# Antibody Fv substitutions against a polymerase beta nucleotidyltransferase domain

The target is a polymerase beta nucleotidyltransferase domain-containing protein from Halanaerobiaceae.

Target sequence: MQLSKEMINKIEKVLRERNVSKASIFGSYARGDASDNSDIDLLIEPAKKSLFEIAGIKMDLEKALDKEFDVLTYNGLNYSRDAEFKEGVLKEHMIII

Starting Fv, with heavy (HC) and light (LC) chains each numbered sequentially: VH: EVQLVESGGGLVQPKGSLKLSCAASGFTFSNYQMNWVRQAPGKGLEWVARILNKGLSYVTYYADSVKDRFTISRDDSQSMLYLQMNNLKTEDTAMYYCVRAFEFYWGQGTSVTVSS VL: DIQMTQSPASLSASVGETVTITCRASGNIHNSLAWFQQKQGKSPQLLVYNANLLADGVPSRFSGSGSGTQYSLKINSLQPEDFGSYYCQHQLIASWTFGGGTKLEIK

A model of the two together, with the target as the first chain:
Amino acid sequence: MQLSKEMINKIEKVLRERNVSKASIFGSYARGDASDNSDIDLLIEPAKKSLFEIAGIKMDLEKALDKEFDVLTYNGLNYSRDAEFKEGVLKEHMIII
Amino acid sequence: EVQLVESGGGLVQPKGSLKLSCAASGFTFSNYQMNWVRQAPGKGLEWVARILNKGLSYVTYYADSVKDRFTISRDDSQSMLYLQMNNLKTEDTAMYYCVRAFEFYWGQGTSVTVSS
Amino acid sequence: DIQMTQSPASLSASVGETVTITCRASGNIHNSLAWFQQKQGKSPQLLVYNANLLADGVPSRFSGSGSGTQYSLKINSLQPEDFGSYYCQHQLIASWTFGGGTKLEIK
């Protein structure tokens, strides 16, 4: 499944309404190997550092786009013990906010 | 080895048109966002346009200075990036670089001179 | 529309010196910043991404720092091959914005 310009703009709108200060697309859509089954991978800096806020953002995104999202935070990535994964994400991510 | 080779530059009169090409090799071209960046003689770098990968619907973006005059496009089957430049102005005179967004591989550039 | 102001426009230094180049954004860019080196007659090459991460193969004498609106590239113990032009760049999906550049010349 392709992400249209309108879908990218909707992602940005949802995130801005939640006062997300930084956000990126990463994973298969950023790498160009997305399939019809691929989740949309987002890296975000949420306004509130709580699991409830992150879950709410994920729900808002999934409702707005009718697609599954995998939402990671910059802080969560920073504490990842998989250095290869962390570096890979930071090299490939496409900053939308 | 990643290679980007620009071509199609030259001398053109104001209000004229020119189409630049960039031949890509050494990587899976269809996976990558591609860009044009230009550099006027003795000046700094200026981003011109971007085209996203297939998964991102080949969405295009343009600098305000070239919007509605330039068109970025790609042919993934031939691993080619293009820049159609219409209604050219003297301020479009520059070296034009093809740039792969990921890891920032740059071509050697192709020179465009817009002069009457 | 974020604007990038790079300073100084030119800088003279000797081999072995330490120099700092700065880049100021017109608004918070949240470390969405890269640094490029361009040697005369050559294409630019990436030095730093994400404000402070060194690109593969870049010597450790280069370092990036900063946050918010203020970012710096530091070059420790300058080598002859470090002279050339340097550009900062803010990255968004919708646009790239380069700073005006800094020409680093041998004193």

All structures and outcomes here are computed predictions, not laboratory measurements.

## Round 1: HC N31K

HC Asn31, in CDR-H1, rests against target Arg31 and Gly32. Lysine here is expected to reduce affinity sharply. The variant has no reliable pose; a longer, positive side chain may be repelled by the target's arginine.

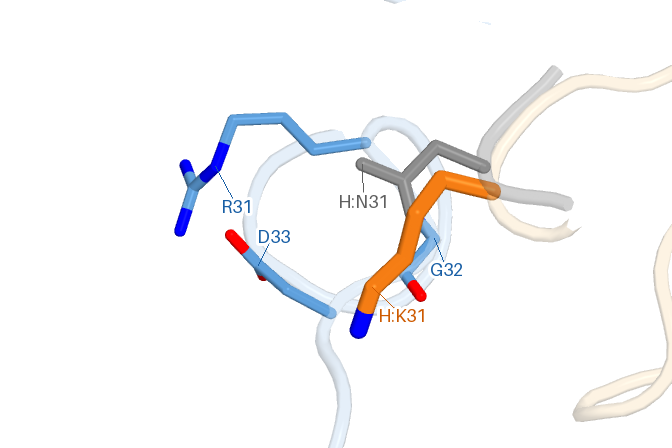
HC N31K overlaid on the baseline pose near target Arg31, Gly32 and Asp33, with the old side chain gray, the new one orange and target residues blue. In every panel, a dashed line is a polar contact in that particular model; the text goes by what most predictions agree on, which may be fewer bonds.

## Round 2: HC L56G

In CDR-H2, HC Leu56 contacts target Leu3, Tyr29 and Met94. With glycine, predicted binding is much weaker. No dependable complex emerges, probably because the substitution leaves a hydrophobic patch uncovered and loosens the loop.

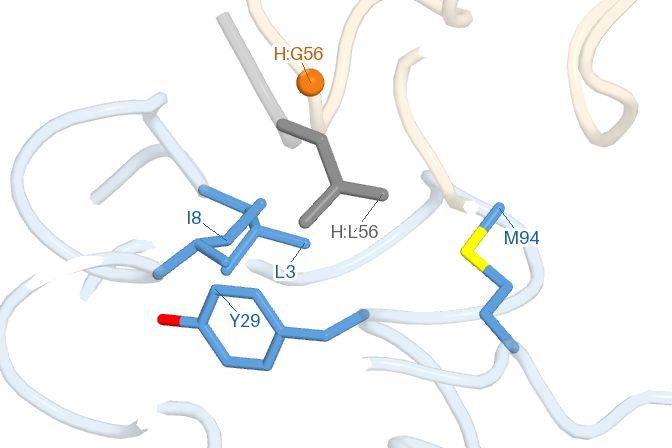
HC L56G with target Leu3, Ile8, Tyr29 and Met94.

## Round 3: LC L53F

LC Leu53, in CDR-L2, lies against target Leu90. Phenylalanine leaves predicted binding essentially unchanged, and the baseline keeps leucine. The ring retains Leu90 and also reaches target Lys86, but this extra surface seems to be worth little.

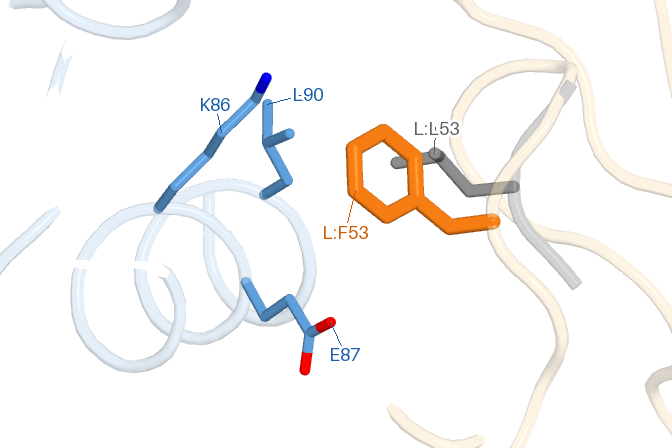
LC L53F with target Lys86, Glu87 and Leu90.

## Round 4: LC L53P

Proline now replaces LC Leu53, the neighbor of target Leu90. The substitution is computed to be neutral and is not kept. Proline makes no lasting contact with the target, which suggests that the Leu90 contact at this position is dispensable.

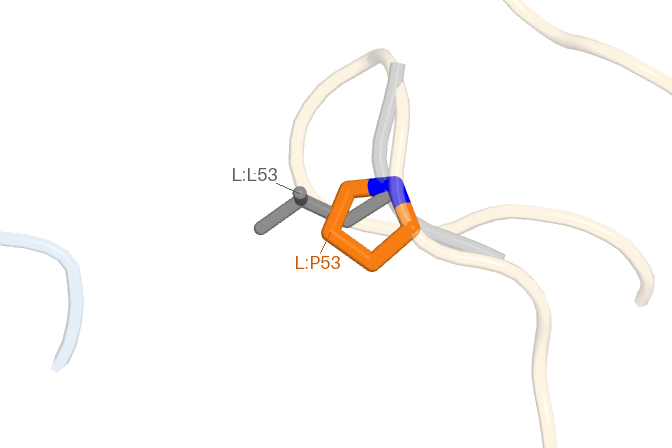
LC L53P with the earlier binder overlaid on the new pose and no target residue near enough to draw.

## Round 5: HC S57E

HC Ser57, in CDR-H2, hydrogen-bonds to the backbone of target Leu3 and Ser4. Glutamate is computed to be highly unfavorable. Its placement is uncertain, but a long, charged side chain is unlikely to replace a small hydroxyl so close to the target's main chain.

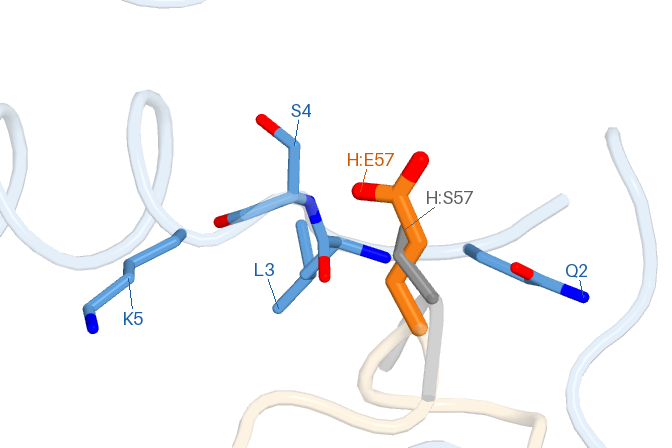
HC S57E with target Gln2, Leu3, Ser4 and Lys5.

## Round 6: LC I93M

LC Ile93, in CDR-L3, nestles against target Ile8, Met94 and Ile96 and forms a main-chain hydrogen bond with target Ile95. Methionine greatly reduces predicted binding. Without a trustworthy pose the cause is open, though isoleucine's compact, β-branched shape may both fit this patch and favor a strand-like backbone.

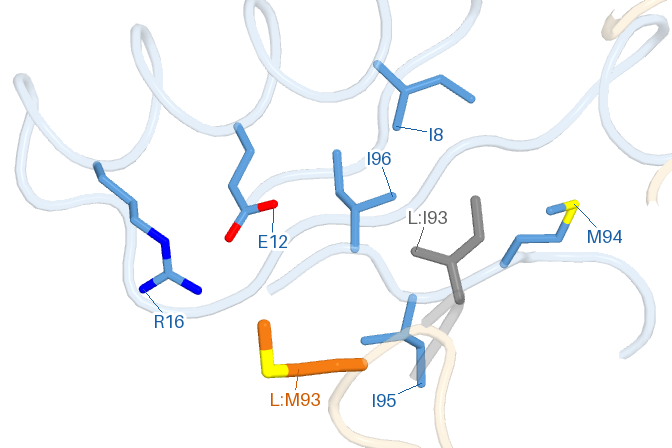
LC I93M overlaid on the baseline pose near target Ile8, Met94, Ile95 and Ile96.

## Round 7: LC Y49V

The framework residue LC Tyr49 leans on target Leu90 and Lys91. Predicted binding is about the same with valine, so tyrosine stays. Valine has no persistent target contact, implying that the ring contributes little along this helix.

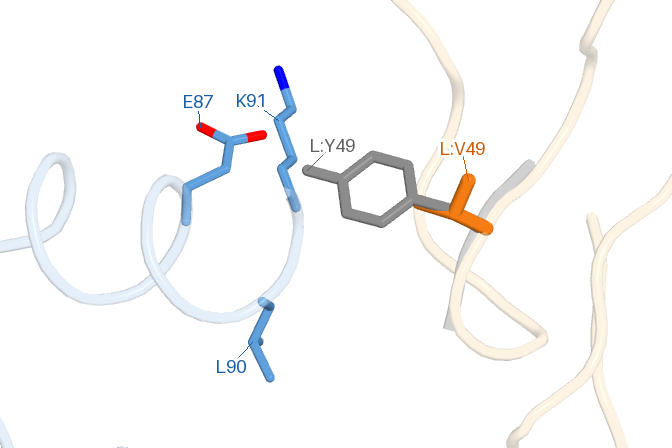
LC Y49V with target Glu87, Leu90 and Lys91.

## Round 8: HC L52I

HC Leu52, in CDR-H2, touches target Met94. Its isomer isoleucine is expected to reduce affinity substantially. The variant cannot be placed with confidence. Since size and hydrophobicity are preserved, branching closer to the backbone may disturb the loop or its fit against Met94.

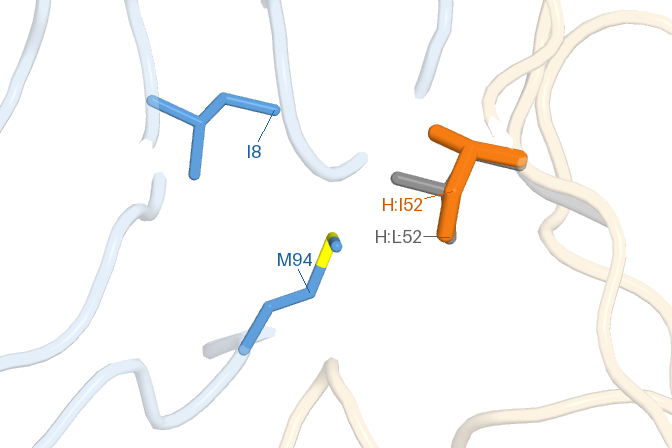
HC L52I overlaid on the baseline pose near target Ile8 and Met94.

## Round 9: LC N31D

LC Asn31, in CDR-L1, only grazes target Lys22. With aspartate, predicted binding is improved, and LC N31D enters the baseline. The contact remains marginal, so packing does not explain the gain; attraction between the new negative charge and the lysine is plausible.

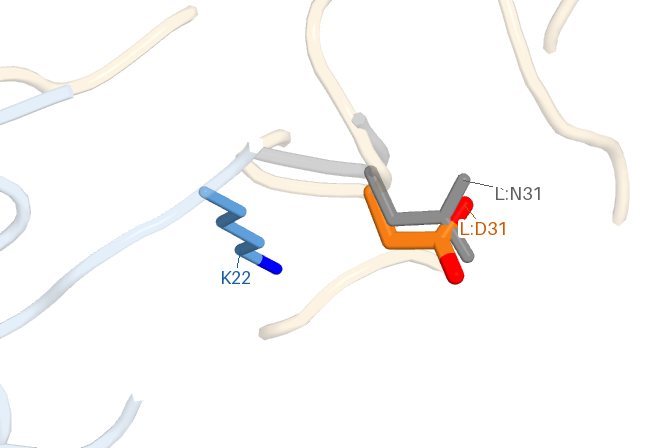
LC N31D with target Lys22.

## Round 10: HC A101D

HC Ala101, in CDR-H3, has no stable contact with the target. Aspartate makes no appreciable difference to predicted binding and is not retained. It also stays clear of the target, presumably leaving its charge without a partner. Elsewhere, HC Asn53 picks up contact with target Gly32.

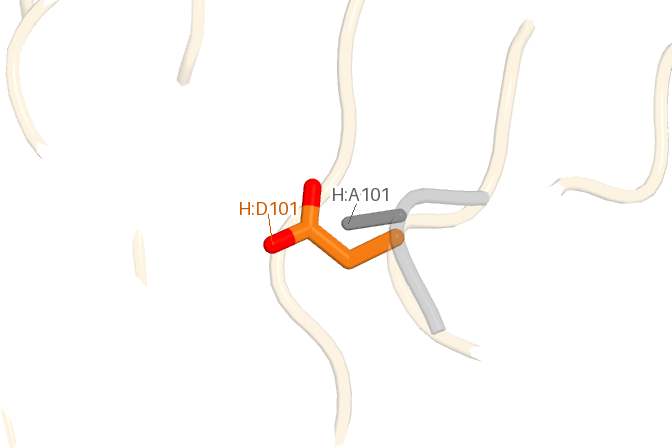
HC A101D, with no target residue within drawing range.

## Round 11: HC N31K

Lysine is tried at HC Asn31 on the baseline containing LC N31D, where the asparagine touches target Gly32. Predicted binding is far weaker. As in round 1, no reliable pose results, consistent with a local problem of size or charge that the LC substitution does not relieve.

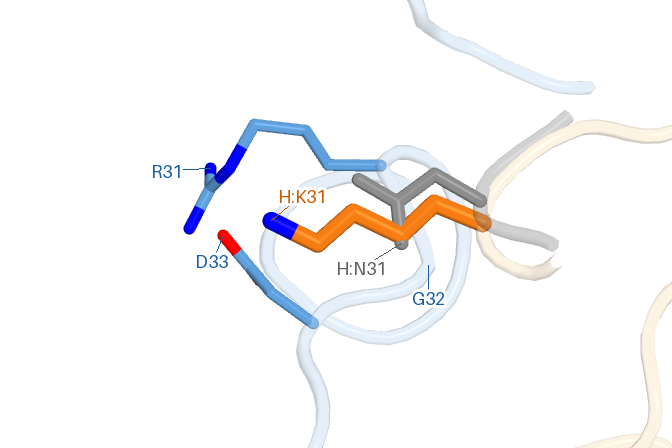
HC N31K overlaid on the baseline pose near target Arg31, Gly32 and Asp33.

## Round 12: LC H30S

LC His30, in CDR-L1, lies against target Ser21 and Lys22. It hydrogen-bonds to the Ser21 backbone, while its own backbone bonds to Lys22. Serine is computed to be unfavorable, and histidine remains.

Serine still touches Lys22 and finds the backbone of target Ile97, but loses Ser21 and the bond to Lys22. Elsewhere, LC Asp31 forms a salt bridge with Lys22, LC Asn50 bonds to the backbone of target Leu90, and HC Asn53 touches target Gly32. These gains apparently do not make up for the lost histidine contacts.

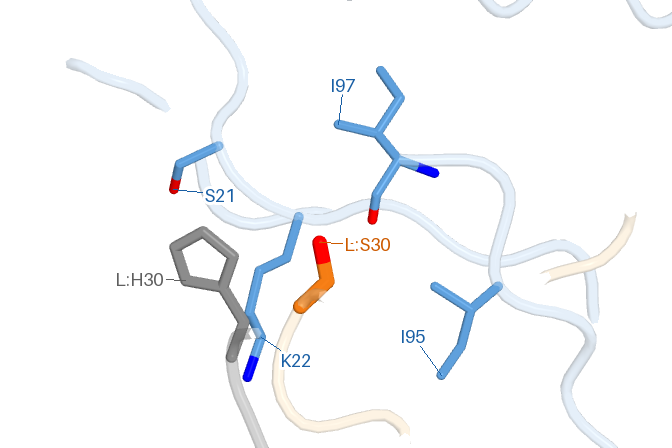
LC H30S with target Ser21, Lys22, Ile95 and Ile97.

## Round 13: LC H30N

Asparagine takes the place of LC His30, which engages target Ser21 and Lys22. This is expected to reduce affinity severely. The packing and hydrogen bond with Lys22 survive, but Ser21 is lost. Both replacements give up Ser21, pointing to that interaction as the likely value of the imidazole ring.

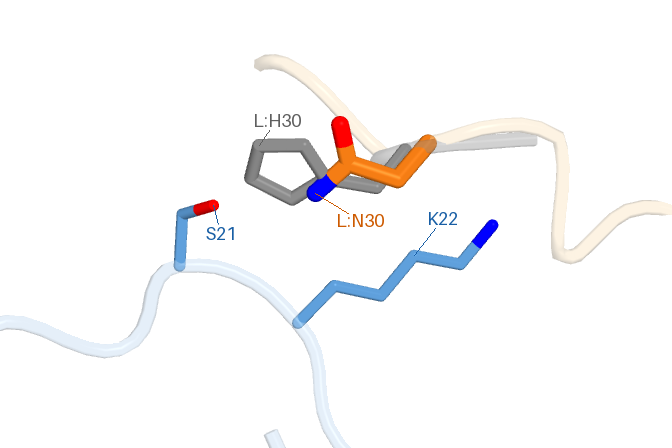
LC H30N with target Ser21 and Lys22.

## Round 14: HC G55A

HC Gly55, in CDR-H2, makes a main-chain hydrogen bond with target Leu3. Predicted binding is stronger with alanine, giving a new baseline of LC N31D + HC G55A. The bond persists, the alanine meets target Tyr29 and Gly32, and HC Asn53 gains a hydrogen bond to the backbone of target Ala30. The added methyl probably fills a gap and steadies the loop.

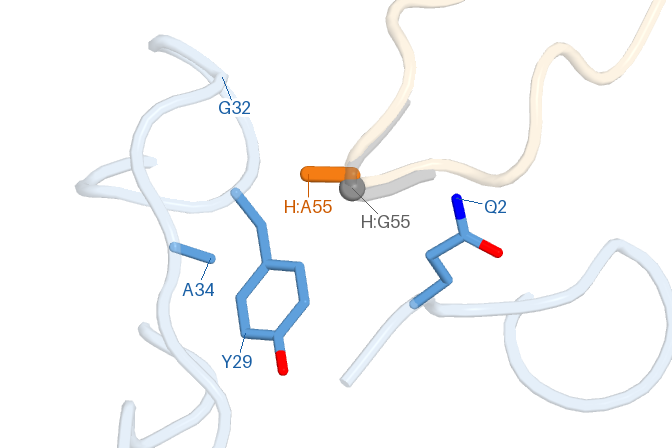
HC G55A with target Gln2, Tyr29, Gly32 and Ala34.

## Round 15: LC L53W

LC Leu53, still against target Leu90, becomes tryptophan. Predicted binding is effectively unchanged, and leucine is retained. The indole spans target Lys86, Glu87 and Leu90. With phenylalanine and proline also neutral, this position appears indifferent to how much of the helix it covers.

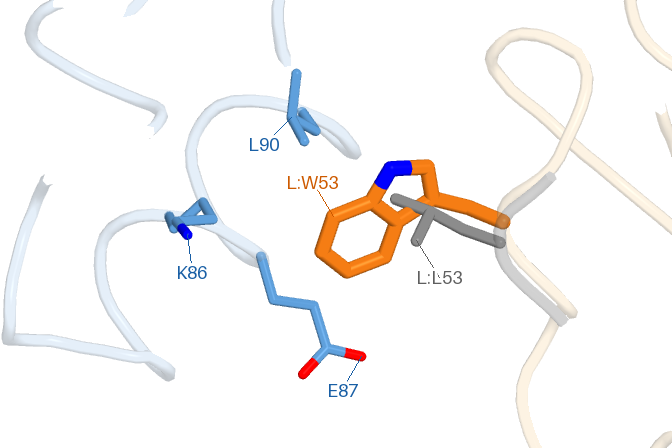
LC L53W with target Lys86, Glu87 and Leu90.

## Round 16: LC I93F

Phenylalanine replaces LC Ile93, which contacts target Ile8, Met94, Ile95 and Ile96 and pairs with the Ile95 backbone. The substitution is computed to be strongly unfavorable. No convincing pose is found. Together with methionine, this suggests that the site needs isoleucine's shape as well as its hydrophobicity.

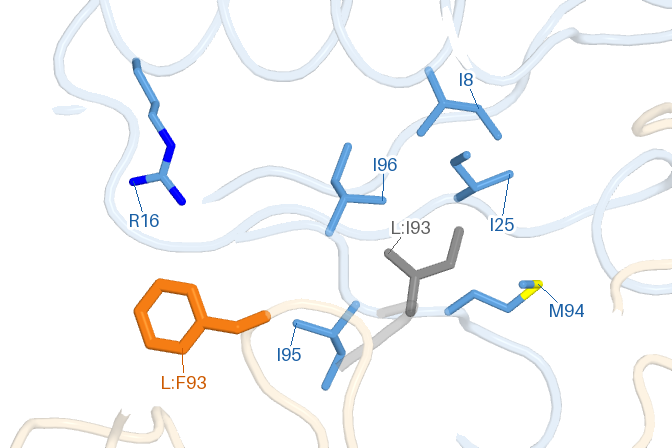
LC I93F overlaid on the baseline pose near target Ile8, Ile25, Met94, Ile95 and Ile96.

## Round 17: HC F102R

HC Phe102, in CDR-H3, sits against target Ala30, Lys91 and Glu92. Arginine is expected to enhance affinity and joins the baseline. It keeps Glu92, leaves Ala30 and Lys91, and contacts target Arg31. A positive charge may suit Glu92, but no salt bridge appears and Arg31 is itself positive, so the contacts do not fully explain the result.

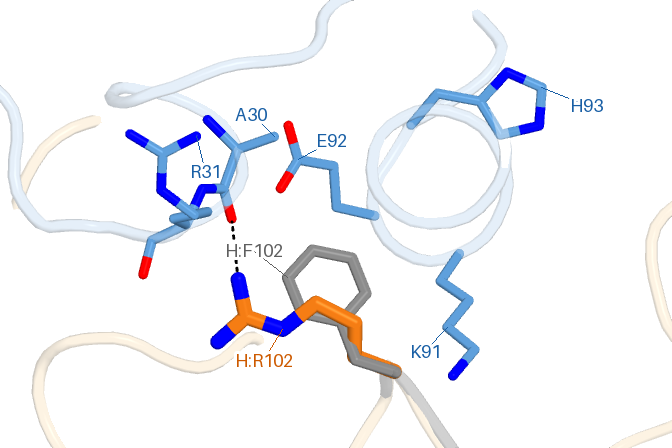
HC F102R with target Ala30, Arg31, Lys91, Glu92 and His93.

## Round 18: HC A55N

HC Ala55 touches target Tyr29 and Gly32 and shares a main-chain hydrogen bond with target Leu3. Asparagine is computed to be about as favorable, so alanine stays. It preserves these interactions, reaches target Ala34, and hydrogen-bonds to the backbone of target Asp33 and Ala34. The cost of stripping water from the amide may cancel the benefit of the new bonds.

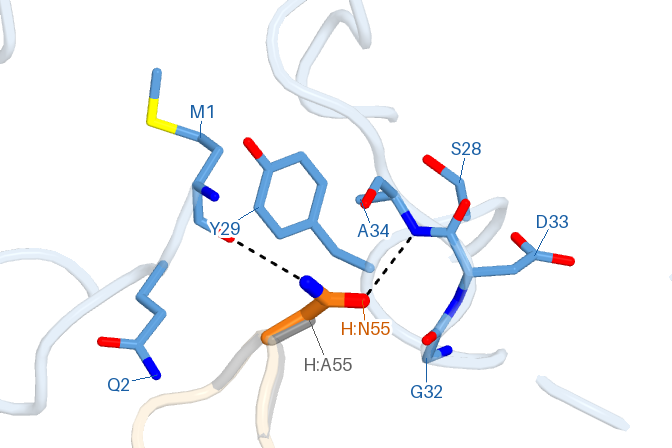
HC A55N with target Gln2, Tyr29, Gly32, Asp33 and Ala34.

## Resulting design: LC N31D + HC G55A + HC F102R

The best design overall carries the substitutions from rounds 9, 14 and 17. Its predicted binding is much stronger than that of the starting Fv, and its interface is modelled with confidence.

Final sequence: VH: EVQLVESGGGLVQPKGSLKLSCAASGFTFSNYQMNWVRQAPGKGLEWVARILNKALSYVTYYADSVKDRFTISRDDSQSMLYLQMNNLKTEDTAMYYCVRAREFYWGQGTSVTVSS VL: DIQMTQSPASLSASVGETVTITCRASGNIHDSLAWFQQKQGKSPQLLVYNANLLADGVPSRFSGSGSGTQYSLKINSLQPEDFGSYYCQHQLIASWTFGGGTKLEIK

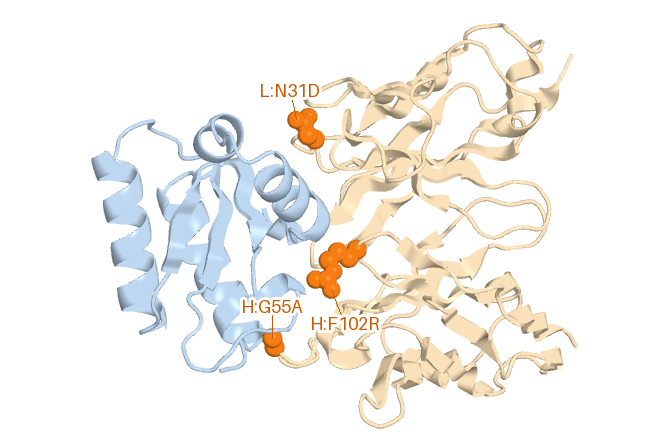
The final complex, with the target pale blue, the binder pale orange and side chains that differ from the start as orange spheres.

## What the target wants from a binder

The predictions favor precisely shaped aliphatic side chains around target Met94: HC Leu52, HC Leu56, which also covers target Leu3 and Tyr29, and LC Ile93, which also meets target Ile8 and the Ile95–Ile96 strand. They also favor hydrogen bonds to the target backbone, from HC Ser57 to Leu3 and from LC His30 to Ser21. At HC 55, alanine or asparagine can reach target Tyr29 and Gly32 while preserving the main-chain bond to Leu3.

Charge is predicted to help at specific sites, with aspartate at LC 31 near target Lys22 and arginine at HC 102 near target Glu92. LC 49 and LC 53, beside target Leu90, tolerate the substitutions tried without a predicted gain, as does HC 101.

The predictions argue against lysine at HC 31, glutamate at HC 57, glycine at HC 56, and serine or asparagine at LC 30. They also disfavor reshaping HC Leu52 or LC Ile93, even with another hydrophobic residue.